Student: The target is the peptide methionine sulfoxide reductase MsrB from Pseudomonadota: MTLPSKDELRARLTPEQFRVTQKAGTEKPFNNAYNDCKEPGVYHCVCCDEPLYDAAHKFDSGTGWPSYFQPITATSVREKADRSLFMRARTEILCARCDAHLGHVFDDGPAPTGKRYCMNSASMVLKPADD

The starting design is a 74-residue minibinder: MTEEQKAQYLAGQALDILAAAGEPPEEVYRKRERALKMSTKEKLKFVREVFDKYPKLVDRELLELFEELEKAMQ

In silico complex, binder last:
Amino acid sequence: MTLPSKDELRARLTPEQFRVTQKAGTEKPFNNAYNDCKEPGVYHCVCCDEPLYDAAHKFDSGTGWPSYFQPITATSVREKADRSLFMRARTEILCARCDAHLGHVFDDGPAPTGKRYCMNSASMVLKPADD
Amino acid sequence: MTEEQKAQYLAGQALDILAAAGEPPEEVYRKRERALKMSTKEKLKFVREVFDKYPKLVDRELLELFEELEKAMQ
Repeated sequence: MTLPSKDELRARLTPEQFRVTQKAGTEKPFNNAYNDCKEPGVYHCVCCDEPLYDAAHKFDSGTGWPSYFQPITATSVREKADRSLFMRARTEILCARCDAHLGHVFDDGPAPTGKRYCMNSASMVLKPADD
Repeated sequence: MTEEQKAQYLAGQALDILAAAGEPPEEVYRKRERALKMSTKEKLKFVREVFDKYPKLVDRELLELFEELEKAMQ
């Protein structure tokens, strides 16, 4: 099966989902679907349905965005250097399958990884554990 | 955002500034945990301390939001 085209994504995704995943937008903090979500399951890429994060790895970072200490597998996401912010270099996180923008990763996270994957809710869809 | 959410957002941004400034990641994480338990006024005090320590890492929009919130809470 082929990856979805931009035209297919534009037709299927909400404007916010498209802006976040295809234009590297950042959603508003706190007022997003998954910041406060505690339901079990697996978060999938909204664009290509790749599994990205297990809810068991989610933690409360206090940032206003959903945060995870690791991806569901080591190859589920890809890192890319990001210098879009003035004076504060960051590491962008992309879906490894389709390169959708997901968010950023930081080194100030909890055990066991020490990582904080700070993700946009609009880039993901939670699929419940008993799917 | 509410005033509490603005303070929480600013505290999170201040923590990101500490990380960008090269402070040890484990210490930044402990401060992130502690910030979850801070009152709104405690968060603003923390944010002021960070902005004073690393002013070159504070962008204009962030400073304006902080100053507006401080004024509103007087």

Where does it sit?

Tutor: Mostly against target loops. On the binder's first helix, Gln5, Gln8 and Tyr9 cover a patch formed by target Pro29, Phe30, Gly62 and Trp65, while Ile17 and Ala20 meet target Arg88. The second helix lies along the target loop from Asp107 to Pro110. Both the structures and the effects of each substitution are inferred from computed predictions, not measured.

Student: Is combining Gln8 to Lys, Tyr9 to Glu and Arg32 to Met neutral for binding?

Tutor: No, it's predicted to be very detrimental. Originally, Gln8 hydrogen-bonds to the backbone of target Gly62, Tyr9 rests on target Pro29 and Trp65, and Arg32 forms a salt bridge with target Asp108. The mutant has no reliable placement, and any of these substitutions could be responsible. The starting sequence remains our working design.

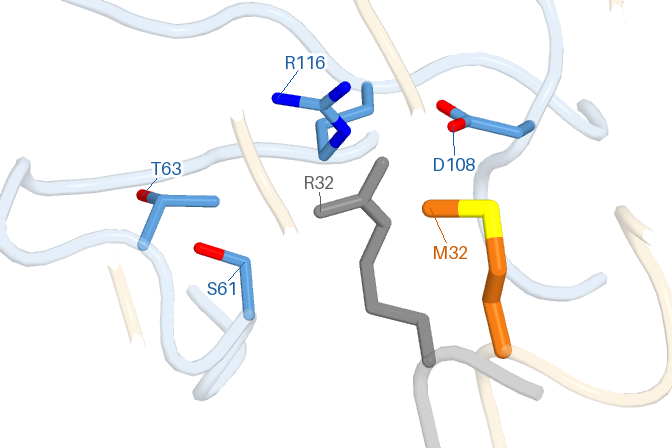
Arg32 to Met laid onto the earlier pose, with the old side chain gray, the new one orange, and target Ser61, Thr63, Asp108 and Arg116 blue. The close-ups each come from a single predicted structure, whose polar contacts are dashed; the text goes by what most predictions agree on, which may be fewer bonds.

Student: Does the mutant with Gln5 to Glu, Asp16 to Glu and Asp59 to Pro bind less well than the working design?

Tutor: Yes, far less well in the prediction, which leaves its position uncertain. Binder Gln5 normally touches target Phe30, while Asp16 and Asp59 pair with target Arg116 and Arg88, respectively. Proline removes one of those charges, and the longer glutamate might misplace the other.

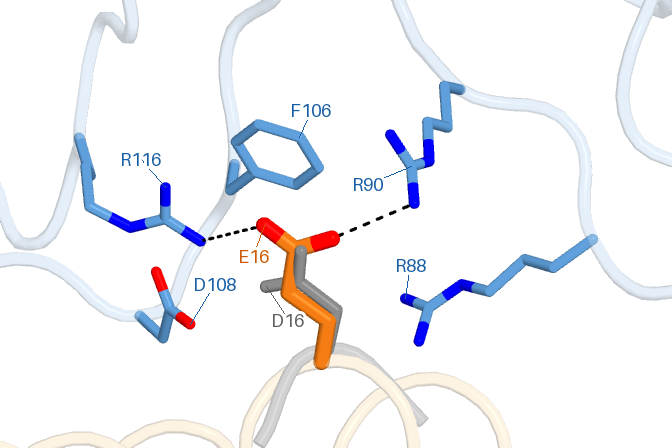
Asp16 to Glu, with target Arg88, Phe106, Asp108 and Arg116.

Student: How do Ile17 to Ala, Pro25 to Gly and Tyr29 to Met affect binding strength?

Tutor: Predicted strength falls sharply. The original side chains lie against target Arg88, Asp107 and the Asp108 to Pro110 stretch, respectively. No dependable bound structure emerges, but shrinking them together plausibly removes too much packing surface.

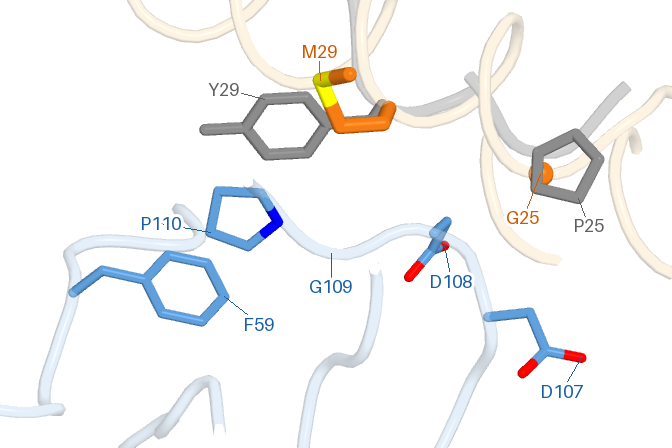
Tyr29 to Met and Pro25 to Gly, with target Asp107 through Pro110.

Student: Rate Gln8 to Met, Tyr29 to Arg and Leu36 to Phe.

Tutor: Very harmful, most likely. Methionine cannot reproduce the Gln8 hydrogen bond, and arginine replaces the ring lying on target Gly109 and Pro110. Binder Leu36 only grazes target Asp60 through Gly62, and the modelled complex is too uncertain to show what phenylalanine does there.

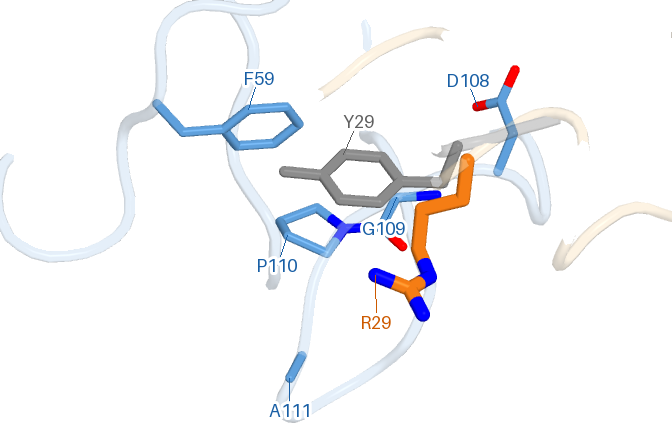
Tyr29 to Arg, with target Asp108, Gly109 and Pro110.

Student: What's the verdict on Ala20 to Tyr?

Tutor: Unfavourable, with weaker predicted binding. Alanine sits against target Arg88. Tyrosine also reaches target Met87 and hydrogen-bonds to the backbone from Phe86 to Arg88, but binder Leu57 loses its contact with Met87. The larger side chain may disturb existing packing at a cost its new bonds don't repay.

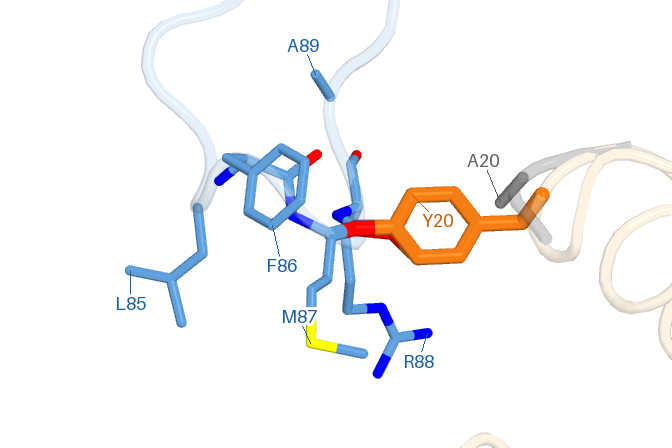
Ala20 to Tyr, with target Phe86, Met87 and Arg88.

Student: Are Gln13 to Glu, Pro25 to Asn and Leu36 to Lys neutral together?

Tutor: No, they're predicted to be beneficial, and all three enter the working design. On the first helix, Gln13 only brushes target Trp65 and Arg88, whereas Glu13 forms a salt bridge with Arg88. On the second, Lys36 turns a marginal contact into a hydrogen bond to the backbone of target Asp60 and packing against Gly62. Asn25 keeps proline's contact with target Asp107, and binder Asp59 now touches target Phe86. The new polar interactions are a plausible cause, though neither is tested alone.

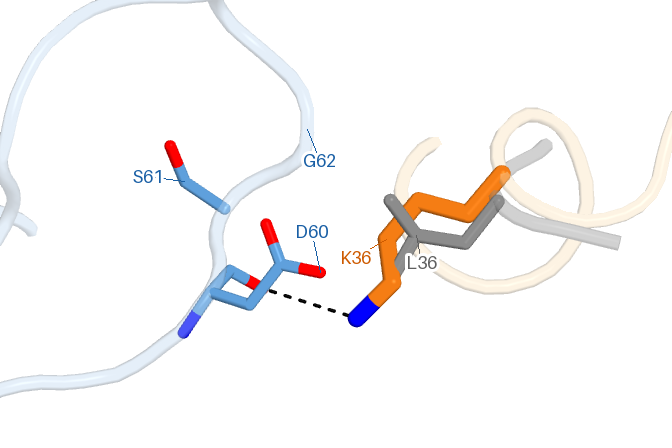
Leu36 to Lys, with target Asp60, Ser61 and Gly62.

Student: Do Tyr29 to Phe, Lys56 to Ile and Asp59 to Glu weaken binding?

Tutor: No, this mutant is predicted to bind better and becomes the working design. Phe29 covers target Asp108 through Pro110 as tyrosine does, so that packing needs no hydroxyl. In the binder's loop, Lys56 scarcely reaches target Phe86, while Ile56 finds a hydrophobic partner in target Met87. Glu59 keeps the salt bridge to target Arg88 but gives up the Phe86 contact. The credit belongs to the set.

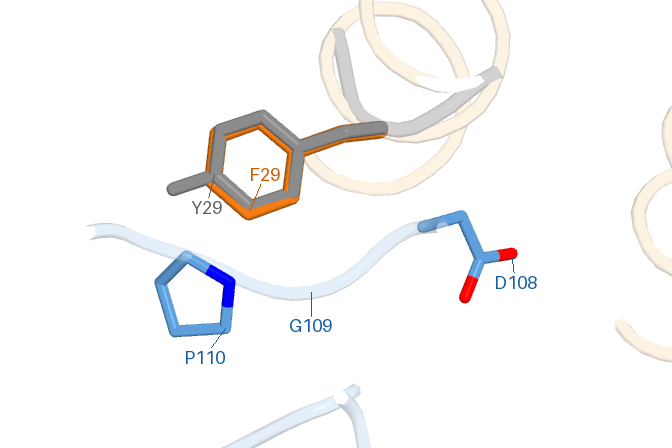
Tyr29 to Phe, with target Asp108, Gly109 and Pro110.

Student: Identify the impact of Val28 to Lys.

Tutor: Computed binding strength drops steeply. Valine rests on target Asp108, and lysine keeps that contact while adding a salt bridge to Asp107. Elsewhere, binder Asn25 leaves Asp107, Arg32 shifts its packing from target Arg116 to Asp108, and Glu59 meets target Leu85. That rearrangement may be costly, but the contacts don't clearly explain so large a loss.

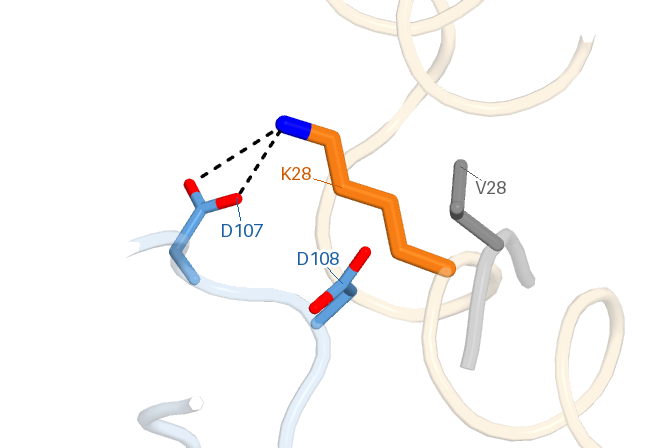
Val28 to Lys, with target Asp107 and Asp108.

Student: How would you rate Glu13 to Tyr, Phe29 to Met and Lys36 to Arg?

Tutor: As very harmful to predicted binding. The mutant gives up both the charge that pairs with target Arg88 and the ring over target Gly109 and Pro110, and it alters the hydrogen-bond donor facing target Asp60. Without a trustworthy placement, its new contacts are unknown.

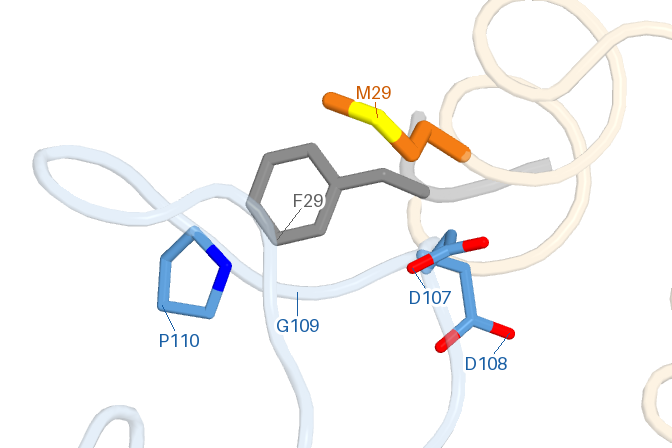
Phe29 to Met, with target Asp107 through Pro110.

Student: What's the verdict on Glu13 to Arg, Val28 to Ile and Lys36 to Arg?

Tutor: Unfavourable, with much weaker binding expected and no settled bound structure. Arg13 would turn an attraction to target Arg88 into a repulsion. That is a reasonable suspect, although extra bulk beside target Asp108 or Asp60 could also contribute.

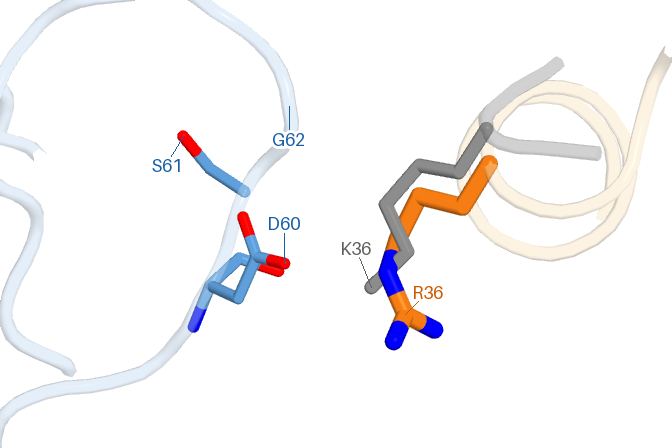
Lys36 to Arg, with target Asp60, Ser61 and Gly62.

Student: Is Phe29 to Thr alone a neutral change?

Tutor: No, it's predicted to be severely detrimental, and the binder can no longer be placed reliably. Phenylalanine spans target Asp108, Gly109 and Pro110. Glycine's exposed backbone and proline's ring offer a good surface for a flat aromatic group, and threonine is probably too small and polar to cover it.

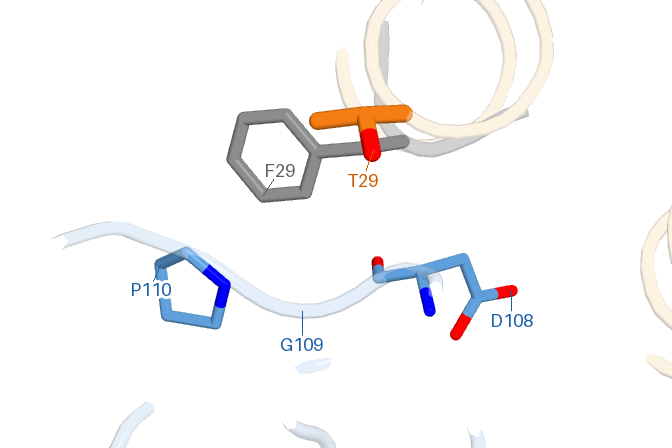
Phe29 to Thr laid onto the earlier pose, with target Asp108, Gly109 and Pro110.

Student: Does the Ala19 to Leu mutant bind less well than the working design?

Tutor: No, it's predicted to bind better, so Leu19 is carried forward. Alanine at this first-helix position makes no consistent contact, whereas leucine reaches target Phe106 and Asp108. Binder Asp16 also no longer sits close to the like-charged Asp108. The gain probably comes from hydrophobic packing on the Phe106 ring, perhaps helped by reduced repulsion.

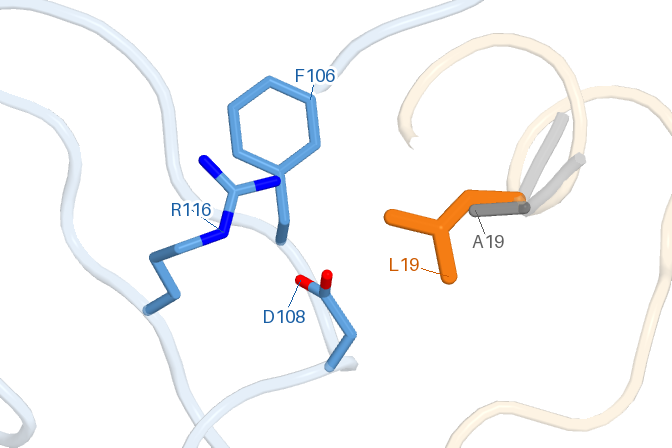
Ala19 to Leu, with target Phe106, Asp108 and Arg116.

Student: What impact do Gln8 to Asn, Phe29 to Tyr and Lys36 to Arg have?

Tutor: Modelled binding strength decreases greatly. The shorter Asn8 still touches target Phe30 but loses both packing and the hydrogen bond at Gly62. Binder Met1 leaves Phe30, and Asp16 is again close to target Asp108. Tyr29 preserves the ring's contacts, while Arg36 keeps the backbone bond to target Asp60 and adds a salt bridge. The lost grip on Gly62 may matter most, but this mutant cannot establish that.

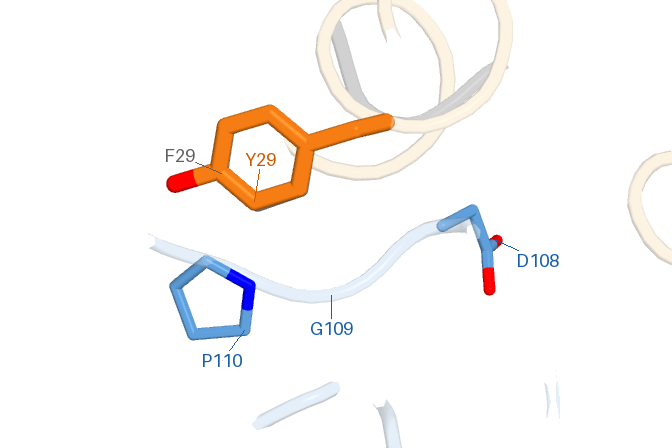
Phe29 to Tyr, with target Asp108, Gly109 and Pro110.

Student: Rate Arg32 to Ile, Leu57 to Phe and Glu59 to Pro.

Tutor: Most likely very harmful, with no convincing complex predicted. Isoleucine and proline cannot maintain the salt bridges to target Asp108 and Arg88. Phenylalanine also adds bulk where Leu57 fits against target Met87 and Arg88, so there are several possible causes.

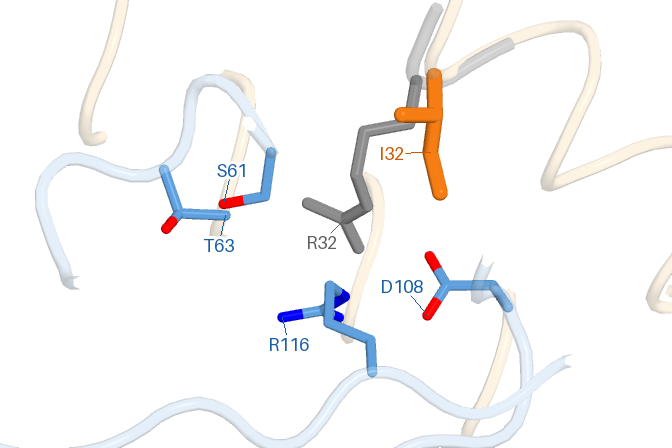
Arg32 to Ile laid onto the earlier pose, with target Asp108 and Arg116.

Student: Your verdict on Tyr9 to Ala, Ile17 to Val and Leu57 to Met?

Tutor: Unfavourable: predicted binding is far weaker. In the working design, Tyr9 nestles among target Pro29, Phe30 and Trp65, but alanine only skims the first two. Val17 and Met57 keep their predecessors' partners. Binder Met1 moves from target Phe30 to Pro29, and Arg32 picks up target Thr63. Losing the tyrosine's packing is the likeliest explanation, though it isn't isolated.

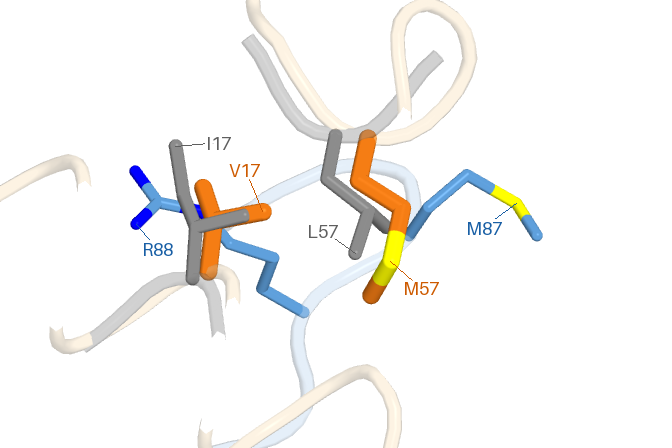
Leu57 to Met and Ile17 to Val, with target Met87 and Arg88.

Student: Is Phe29 to Met neutral on its own?

Tutor: No, it's strongly detrimental in the prediction, which finds no clear way to seat the binder. Methionine is hydrophobic but flexible, and lacks the flat face that phenylalanine lays on target Asp108 through Pro110. Hydrophobicity alone seems insufficient here.

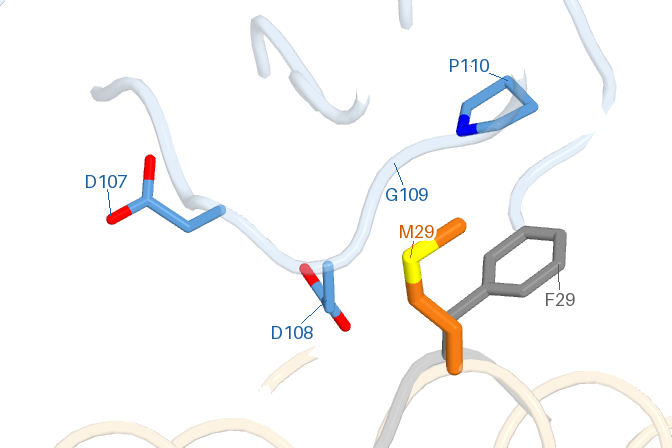
Phe29 to Met laid onto the earlier pose, with target Asp107 through Pro110.

Student: Does the mutant with Leu19 to Arg, Lys36 to Leu and Leu62 to Glu bind less well?

Tutor: Yes, much less well, as modelled. Arg19 still touches target Phe106 and bonds to the backbone of Ala89, but leaves Asp108. Leu36 loses the hydrogen bond to target Asp60. On the binder's fourth helix, Glu62 turns a glancing contact with target Arg88 into a salt bridge. Meanwhile binder Asp16 abandons target Arg116 and Phe106 for Arg88, and Ile56 loses target Met87. The new bonds apparently don't make up for this disruption.

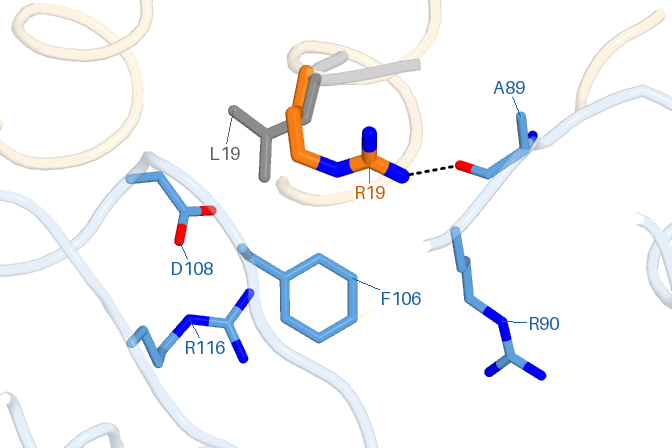
Leu19 to Arg, with target Ala89, Phe106, Asp108 and Arg116.

Student: Identify the impact of Phe29 to Leu.

Tutor: Predicted binding strength falls a long way, and the bound arrangement becomes uncertain. Leucine's branched side chain presumably cannot match the ring's fit over target Asp108 through Pro110. Together with threonine and methionine, it points to a preference for an aromatic shape.

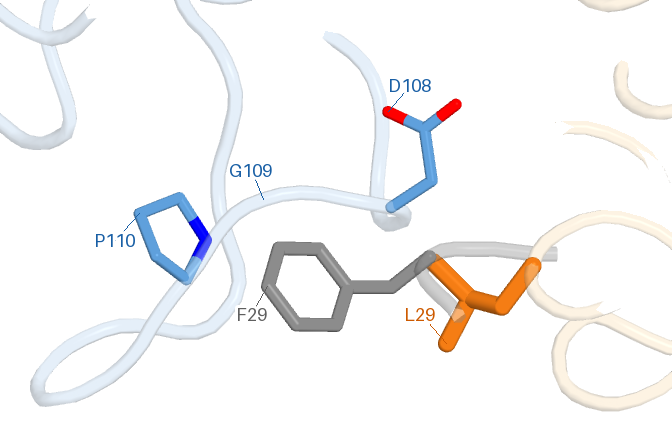
Phe29 to Leu, with target Asp108, Gly109 and Pro110.

Student: Which design comes out best overall?

Tutor: The one carrying Gln13 to Glu, Ala19 to Leu, Pro25 to Asn, Tyr29 to Phe, Leu36 to Lys, Lys56 to Ile and Asp59 to Glu. Its interface is confidently modelled, and it's predicted to bind far better than the start.

Its sequence is: MTEEQKAQYLAGEALDILLAAGEPNEEVFRKRERAKKMSTKEKLKFVREVFDKYPILVERELLELFEELEKAMQ

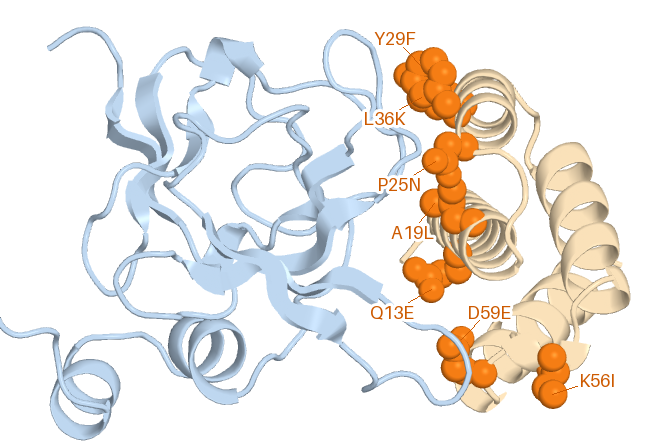
The whole final complex, with the target pale blue, the binder pale orange and side chains that differ from the start as orange spheres.

Student: So what does this target want from a binder?

Tutor: The clearest predicted preferences, resting on single substitutions, are an aromatic ring at binder position 29 over target Gly109 and Pro110, and leucine at 19 against target Phe106.

From grouped substitutions, and so less certainly, the predictions favour Tyr9 on the target's Pro29, Phe30 and Trp65 patch, with Gln8 and Lys36 donating hydrogen bonds to the target backbone at Gly62 and Asp60. They also favour hydrophobic side chains at 56 and 57 beside target Met87, and matched charges: acids at 13 and 59 for target Arg88, Asp16 for target Arg116, and Arg32 for target Asp108.

They argue against removing the ring at 29, enlarging Ala20 to tyrosine or replacing Val28 with lysine. Those last two add hydrogen bonds or a salt bridge yet weaken predicted binding, so weigh each new contact against what it displaces.